Side-chain replacements in a minibinder against an Aphanomyces astaci protein

The starting design is a 70-residue minibinder whose three helices lie against a largely helical, hydrophobic surface of its target, the glycolipid transfer protein domain-containing protein of Aphanomyces astaci. All structures and binding outcomes here are computed, and none has been checked by experiment.

Target sequence: MCDGQLQRRCVLRLLWFLEFVETMLGVLMDPSYGDDIGSGISKAYESTLGTRHPWLIRKGVMTALSSCPLKSAVLATMTQSSPSEDIMTALADIQRHLHGILATTRSILAEHDLLDIK

Starting binder sequence: SSVEAFKKFLKVYEEAREKLFSSSSGDPKKAFKDFKEKLVKIVKKSGSSDESFLLNLIVSMAEGAFDFDD

Co-folded model of the target and the binder:
Amino acid sequence: MCDGQLQRRCVLRLLWFLEFVETMLGVLMDPSYGDDIGSGISKAYESTLGTRHPWLIRKGVMTALSSCPLKSAVLATMTQSSPSEDIMTALADIQRHLHGILATTRSILAEHDLLDIK
Amino acid sequence: SSVEAFKKFLKVYEEAREKLFSSSSGDPKKAFKDFKEKLVKIVKKSGSSDESFLLNLIVSMAEGAFDFDD
């Protein structure tokens, strides 16, 4: 595999990874989801990064997600560790920043016709 | 805290992207290894395992996404 192909594959994997993280934060912050975010994060994984992972890695990820805490527990823990911050505002700011990073990365890859390589 | 860890994650991600888009980098495997190591350090500093579940999940996903086994 030549270095140029490896570089492009690496950049694309960074994109796929960040797409999962954005979707996961969306599940955490979306009031239409219930307290069981494990199923929502599982779908986020399957629709993004999971389409790229080999079966054994997917199985390990899905097993770890079966132990996902409830949304209320995750948010309560974040509030306890950052008592001077409004957690939902902080998460929204992080999500906004992440969305911008994704848009920029996609634009660069699309400009170079790299979105559909392996 | 998890909030601080997420902010550091975004900074580390942008740095890794910059290195990988730079033609002067020359070593994409090293850039990924450095990125993964920085993520692990962020998670280790973030506190208890309950607080860290999402961050540990992110590290596991990054390890899987960047696995160039073979």
């Amino acid at each position: 595999m030549c270095d140029g192909q490896l570089q492009r594959r690496c950049v694309l994997r960074l994109l796929w990874f960040l797409e999962f993280v954005e979707t996961m934060l969306g599940v955490l912050m979306d009031p239409s989801y219930g307290d069981d975010i494990g199923s929502g994060i599982s779908k986020a994984y399957e629709s993004t990064l999971g389409t790229r992972h080999p079966w054994l890695i997917r199985k390990g990820v899905m097993t770890a997600l079966s132990s996902c805490p409830l949304k209320s527990a995750v948010l309560a823990t974040m509030t306890q560790s950052s008592p001077s911050e409004d957690i939902m505002t902080a998460l929204a700011d992080i999500q906004r920043h992440l969305h911008g990073i994704l848009a920029t990365t996609r634009s660069i890859l699309a400009e170079h016709d790299l979105l559909d390589i392996k | 805290s998890s909030v601080e860890a997420f902010k550091k994650f975004l900074k580390v991600y942008e740095e890794a992207r910059e290195k990988l888009f730079s033609s002067s980098s020359g070593d994409p495997k090293k850039a990924f290894k450095d990125f993964k190591e920085k993520l692990v350090k962020i998670v280790k500093k973030s506190g208890s395992s309950d607080e860290s579940f999402l961050l540990n999940l992110i590290v596991s996903m990054a390890e899987g996404a960047f696995d160039f086994d073979d």

Binder helix 1 runs along target residues including Leu14, Ile94 and Ile101. Helix 2 meets target Cys10, Leu14 and Phe17, and helix 3 covers target Phe17, Phe20 and Met24. Each variant makes one replacement in the incumbent, the best binder so far.

Tyr13Arg replaces a helix 1 tyrosine that touches target Leu14, Phe17, Leu18 and Ile101 and hydrogen-bonds to the Leu14 backbone. Against the incumbent, predicted binding is far weaker. The binder cannot be placed reliably, so the arginine's contacts are unknown. A charge is probably a poor substitute for an aromatic ring among these nonpolar residues.

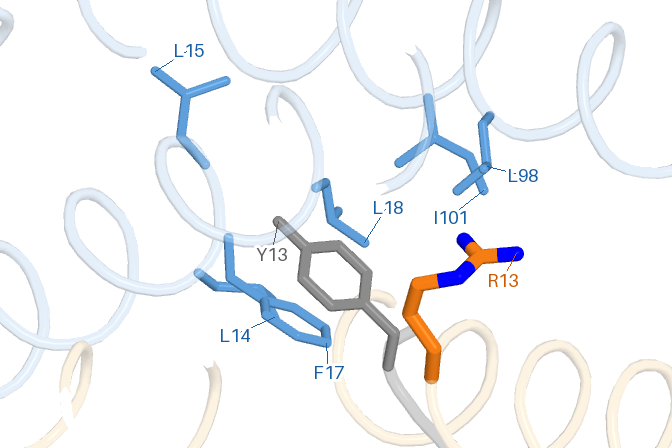
Tyr13Arg, with the old side chain in gray, the new one in orange, and target residues including Leu14, Phe17, Leu18 and Ile101 in blue. Here and below, any dashes link polar atoms that lie close in one sampled model; the discussion ignores those that don't recur across predictions.

Glu51Ala shortens a loop residue that contacts target Thr77 and hydrogen-bonds to Ser81. The replacement has a neutral influence on predicted binding. Alanine touches target Met78 instead, suggesting that the hydrogen bond is dispensable.

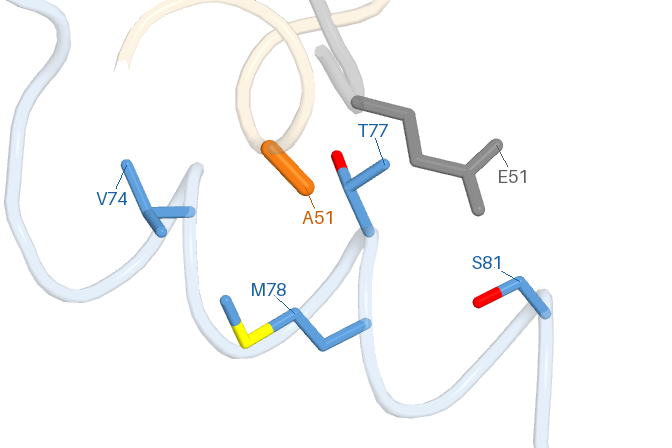
Glu51Ala with target Val74, Thr77, Met78 and Ser81.

Leu57Val alters a helix 3 residue resting on target Phe20 and Leu65. In this variant, modelled recognition of the target is intact. Valine reaches both partners, so a smaller aliphatic group appears sufficient. The starting design remains the incumbent.

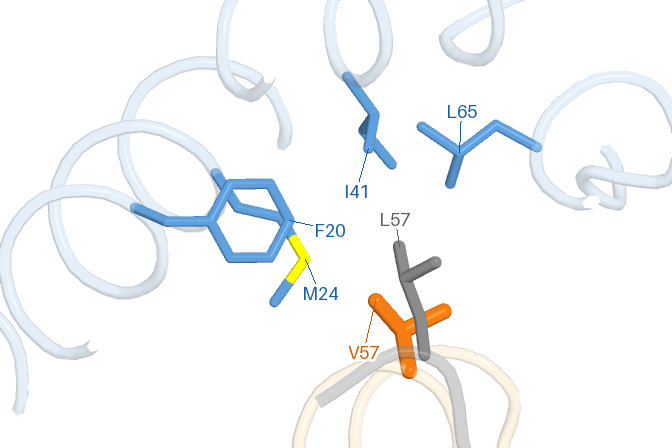
Leu57Val with target Phe20, Met24, Ile41 and Leu65.

Ala65His enlarges a helix 3 residue that only grazes target Arg13, Phe17, Leu49 and His53. Following this replacement, the binder is expected to bind more tightly, and it becomes the incumbent. Histidine lies against target Arg13, Phe17 and Leu49 and hydrogen-bonds to His53 and the Arg13 backbone, while its own backbone bonds to Arg13. The ring probably fills space that alanine leaves empty while satisfying nearby polar groups.

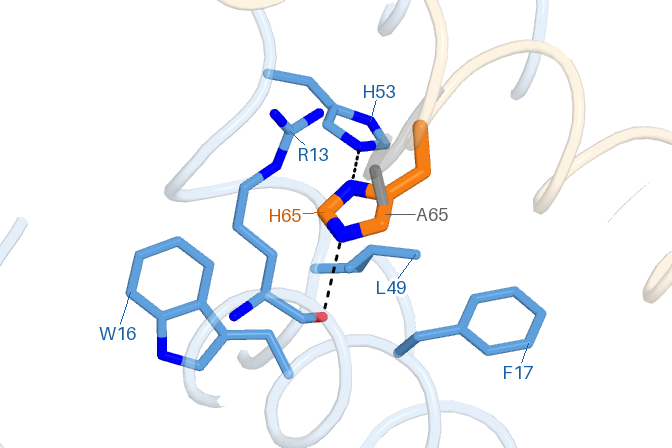
Ala65His with target Arg13, Trp16, Phe17, Leu49 and His53.

Gly64Ile adds a side chain where helix 3 makes marginal contact with target Ile57. The variant shows a gain in predicted affinity and is carried forward. Isoleucine only brushes target His53, Ile57 and Val61, so direct contacts do not readily explain the gain. Replacing a flexible glycine may steady the helix.

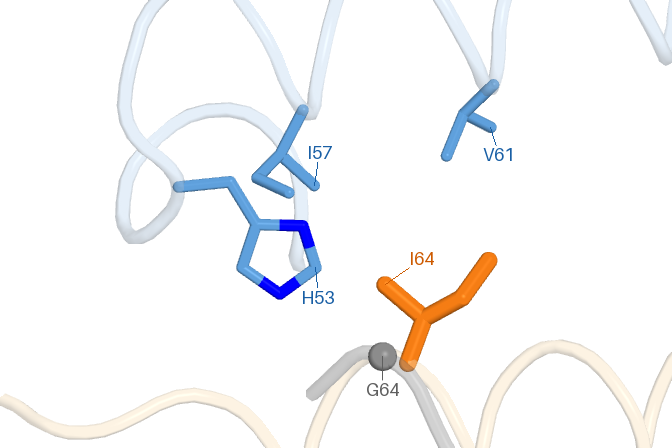
Gly64Ile with target His53, Ile57 and Val61.

Phe32Glu puts an acid in place of a helix 2 ring that contacts target Cys10, Arg13 and Leu14. The binder is predicted to be neither tighter nor looser than the incumbent. Glutamate still touches target Leu14 and forms a salt bridge with Arg13, which may offset the lost ring. Phe32 stays in the binder.

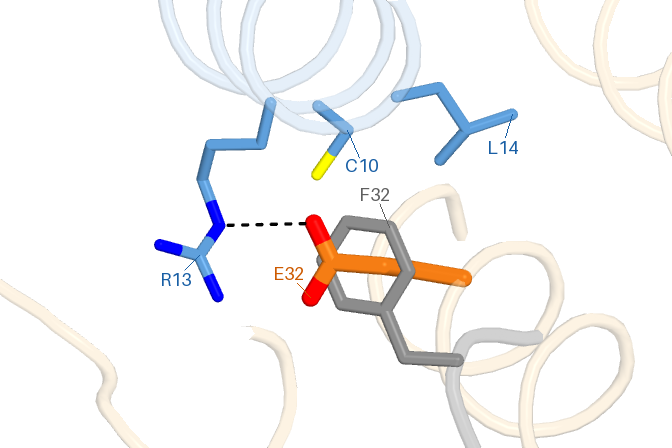
Phe32Glu with target Cys10, Arg13 and Leu14.

Leu57Ile changes the branching of a leucine that now touches target Phe20, Met24 and Leu65. Computed binding is equivalent to the incumbent's. Isoleucine keeps target Phe20 and Met24 but loses Leu65. As with valine, the exact aliphatic shape seems to matter little.

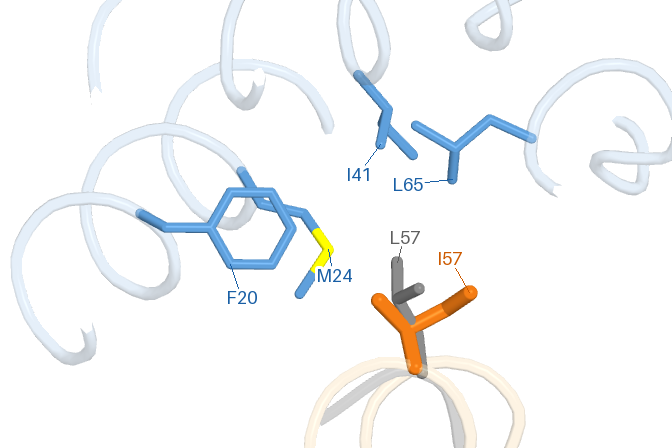
Leu57Ile with target Phe20, Met24, Ile41 and Leu65.

Phe21Leu replaces a ring at the end of helix 1 that lies against target Val11, Ile108 and His112. The replacement favors predicted binding and joins the incumbent. Leucine retains target Val11 and Ile108 and gives up His112, while the backbones of binder Leu20 and Leu21 gain hydrogen bonds to target Gln7. The smaller side chain may let the helix end settle closer.

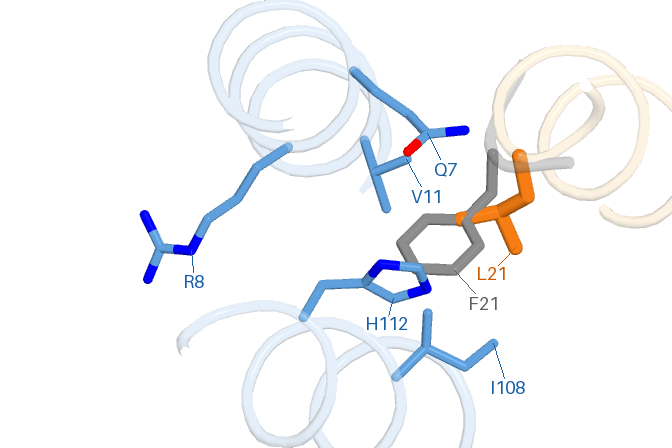
Phe21Leu with target Gln7, Val11, Ile108 and His112.

Val3Ile extends a residue early in helix 1 that touches target Glu85 and Ala90. Predicted recognition of the target is essentially unchanged, and valine is retained. Isoleucine also reaches target Ile87, Leu91 and Ile94, but extra contact at this end apparently adds little.

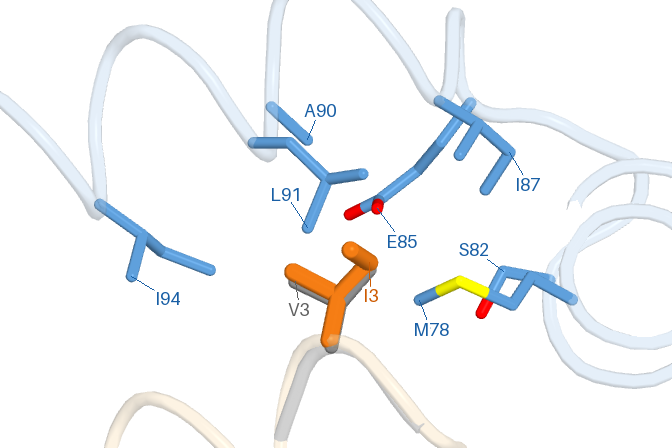
Val3Ile with target Glu85, Ile87, Ala90, Leu91 and Ile94.

Phe32Leu makes the helix 2 contact with target Cys10, Arg13 and Leu14 aliphatic. This binder is expected to bind about as tightly as the incumbent. Leucine keeps the same partners and, like glutamate, suggests that the position does not need a ring.

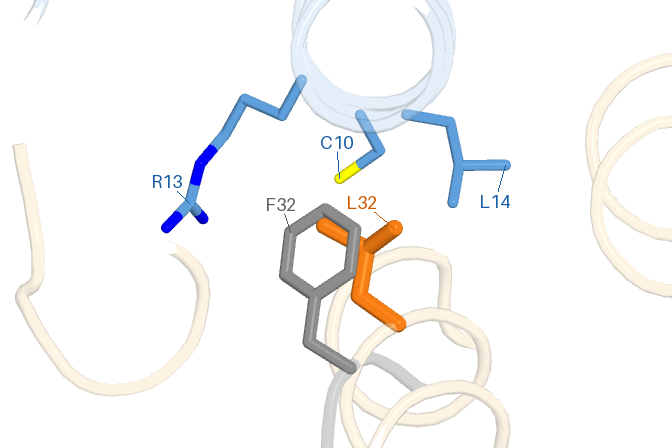
Phe32Leu with target Cys10, Arg13 and Leu14.

Leu54Ile reshapes a helix 3 residue seated on target Met24, Leu28 and Val74. The variant shows no appreciable change in computed affinity. Isoleucine meets the same residues, probably providing similar hydrophobic coverage.

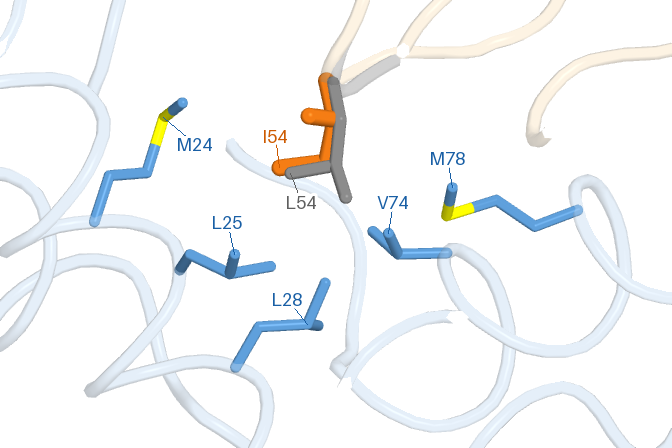
Leu54Ile with target Met24, Leu25, Leu28, Val74 and Met78.

Phe6Lys exchanges a helix 1 ring that contacts target Leu25, Met78 and Ile94 for a flexible, basic chain. It is predicted to make the binder far looser than the incumbent. Lysine keeps only target Ile94, and binder Ser2 loses its contact with target Met78 and its hydrogen bonds to Ser81. The ring probably anchors this end of the helix in a nonpolar site that accommodates charge poorly.

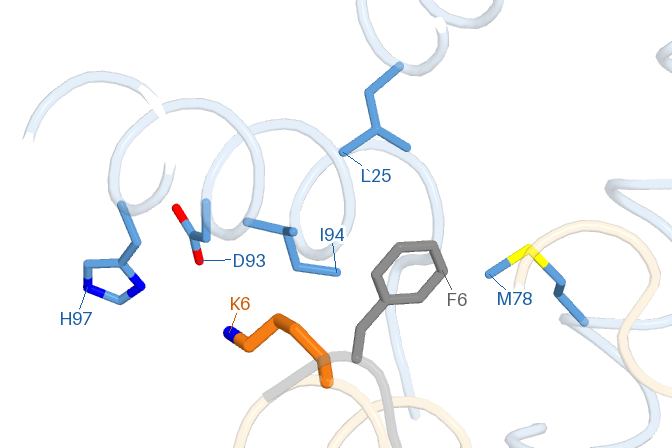
Phe6Lys with target Leu25, Met78, Asp93, Ile94 and His97.

Glu51Lys reverses the charge of the loop residue, which now only skims target Thr77 and Ser81. Predicted binding is on a par with the incumbent's. Lysine touches target Thr77 and bonds to it through its own backbone. Together with the alanine variant, this suggests that charge matters little here.

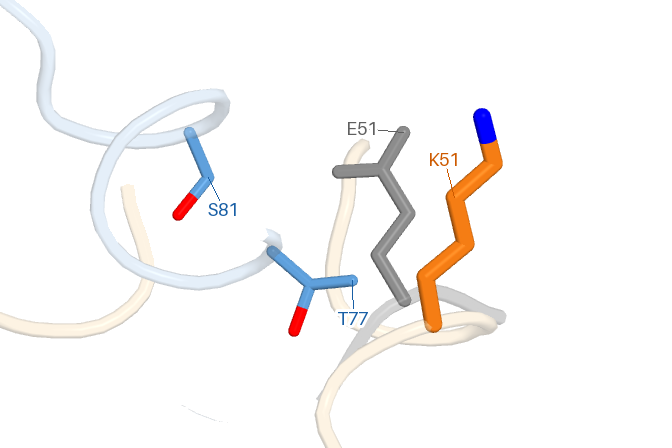
Glu51Lys with target Thr77 and Ser81.

Arg17Val replaces a helix 1 arginine that lies against target Thr105 and hydrogen-bonds to it. The replacement disfavors predicted binding. Valine loses that partner and makes only glancing contact with target Val11 and Leu14, probably because it lacks both the reach and the polar tip of arginine.

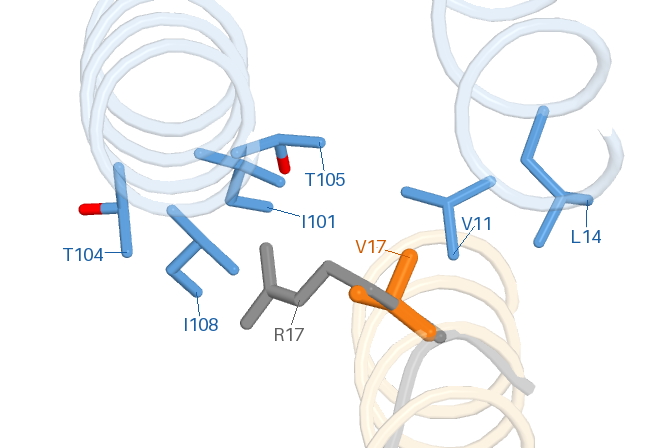
Arg17Val with target Val11, Leu14, Ile101 and Thr105.

Leu10Ile alters a helix 1 residue in contact with target His97, Leu98 and Ile101. Modelled recognition of the target is preserved. Isoleucine holds the same contacts, so the site appears to accept either isomer.

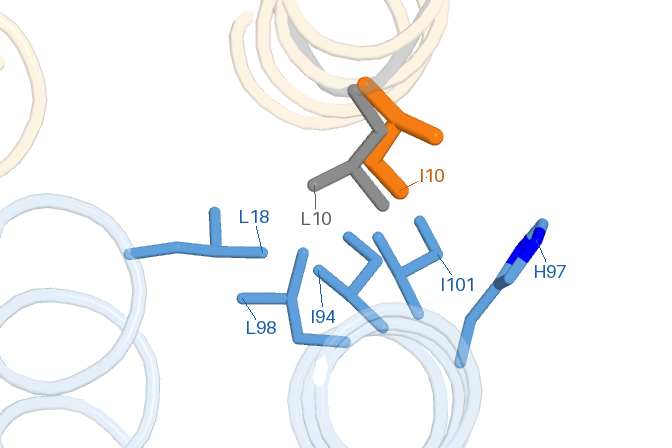
Leu10Ile with target His97, Leu98 and Ile101.

Asp69Asn neutralizes a residue in the binder's tail that has no consistent target contact. The variant is expected to bind as tightly as the incumbent. Asparagine just reaches target Arg13, and binder Asp70 loses its salt bridge to target Arg9, which suggests that this bridge contributes little.

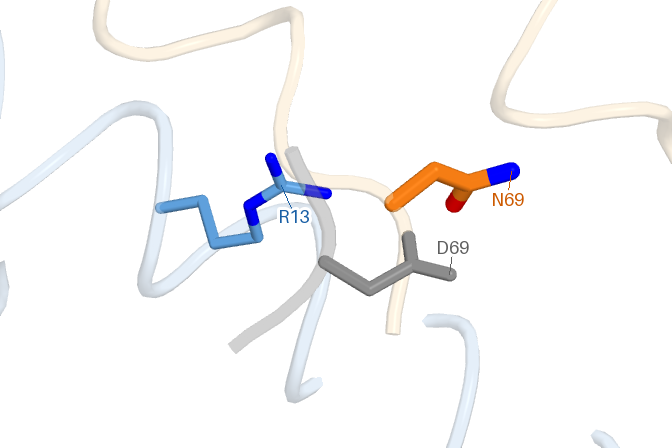
Asp69Asn with target Arg13.

His65Arg replaces the histidine that touches target Leu49 and hydrogen-bonds with Arg13 and His53. The variant shows a loss in predicted affinity, so histidine stays. Arginine finds no stable partner, and binder Phe66 loses contact with target Leu14 and Phe17. Histidine's advantage over both alanine and arginine probably reflects its shape and hydrogen-bond geometry, and a positive charge may also be unwelcome beside target Arg13.

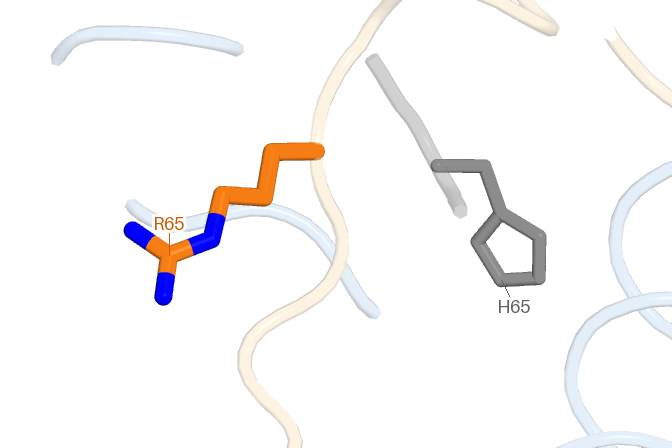
His65Arg, with the old binder laid onto the new pose and no target residue near enough to draw.

The best design is Phe21Leu/Gly64Ile/Ala65His, which is predicted to bind far better than the starting design.

Final binder sequence: SSVEAFKKFLKVYEEAREKLLSSSSGDPKKAFKDFKEKLVKIVKKSGSSDESFLLNLIVSMAEIHFDFDD

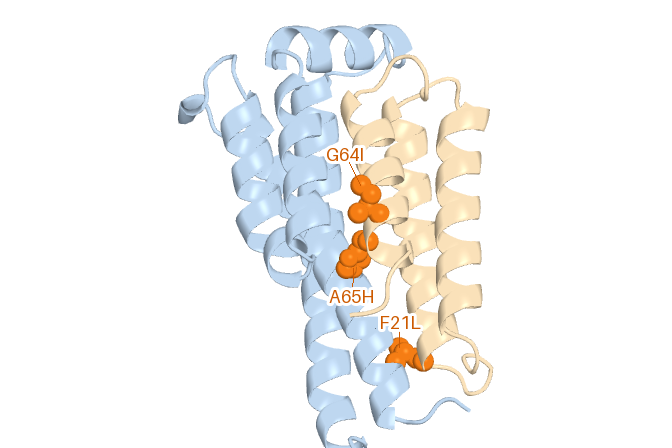
The final complex, with the target in pale blue, the binder in pale orange and the side chains that differ from the start as orange spheres.

The predictions favor a hydrophobic binding face anchored by the aromatic binder residues Phe6, against target Leu25, Met78 and Ile94, and Tyr13, against target Leu14, Leu18 and Ile101. They also favor specific polar contacts: binder Arg17 reaching target Thr105, and binder His65 bonding with target Arg13 and His53. Leucine is preferred to phenylalanine at binder position 21, and isoleucine to glycine at 64, although the reason for the latter is uncertain. Binder Phe9, Phe35, Ile58, Met61 and Phe66 surround target Phe17 in the model, but their individual importance is untested.

Binder positions 3, 10, 54 and 57 accept similar aliphatic side chains, and positions 32, 51 and 69 tolerate changes of charge, all without predicted gain. The predictions argue against putting a basic side chain in place of the rings at 6 and 13, a short nonpolar one at 17, or arginine at 65.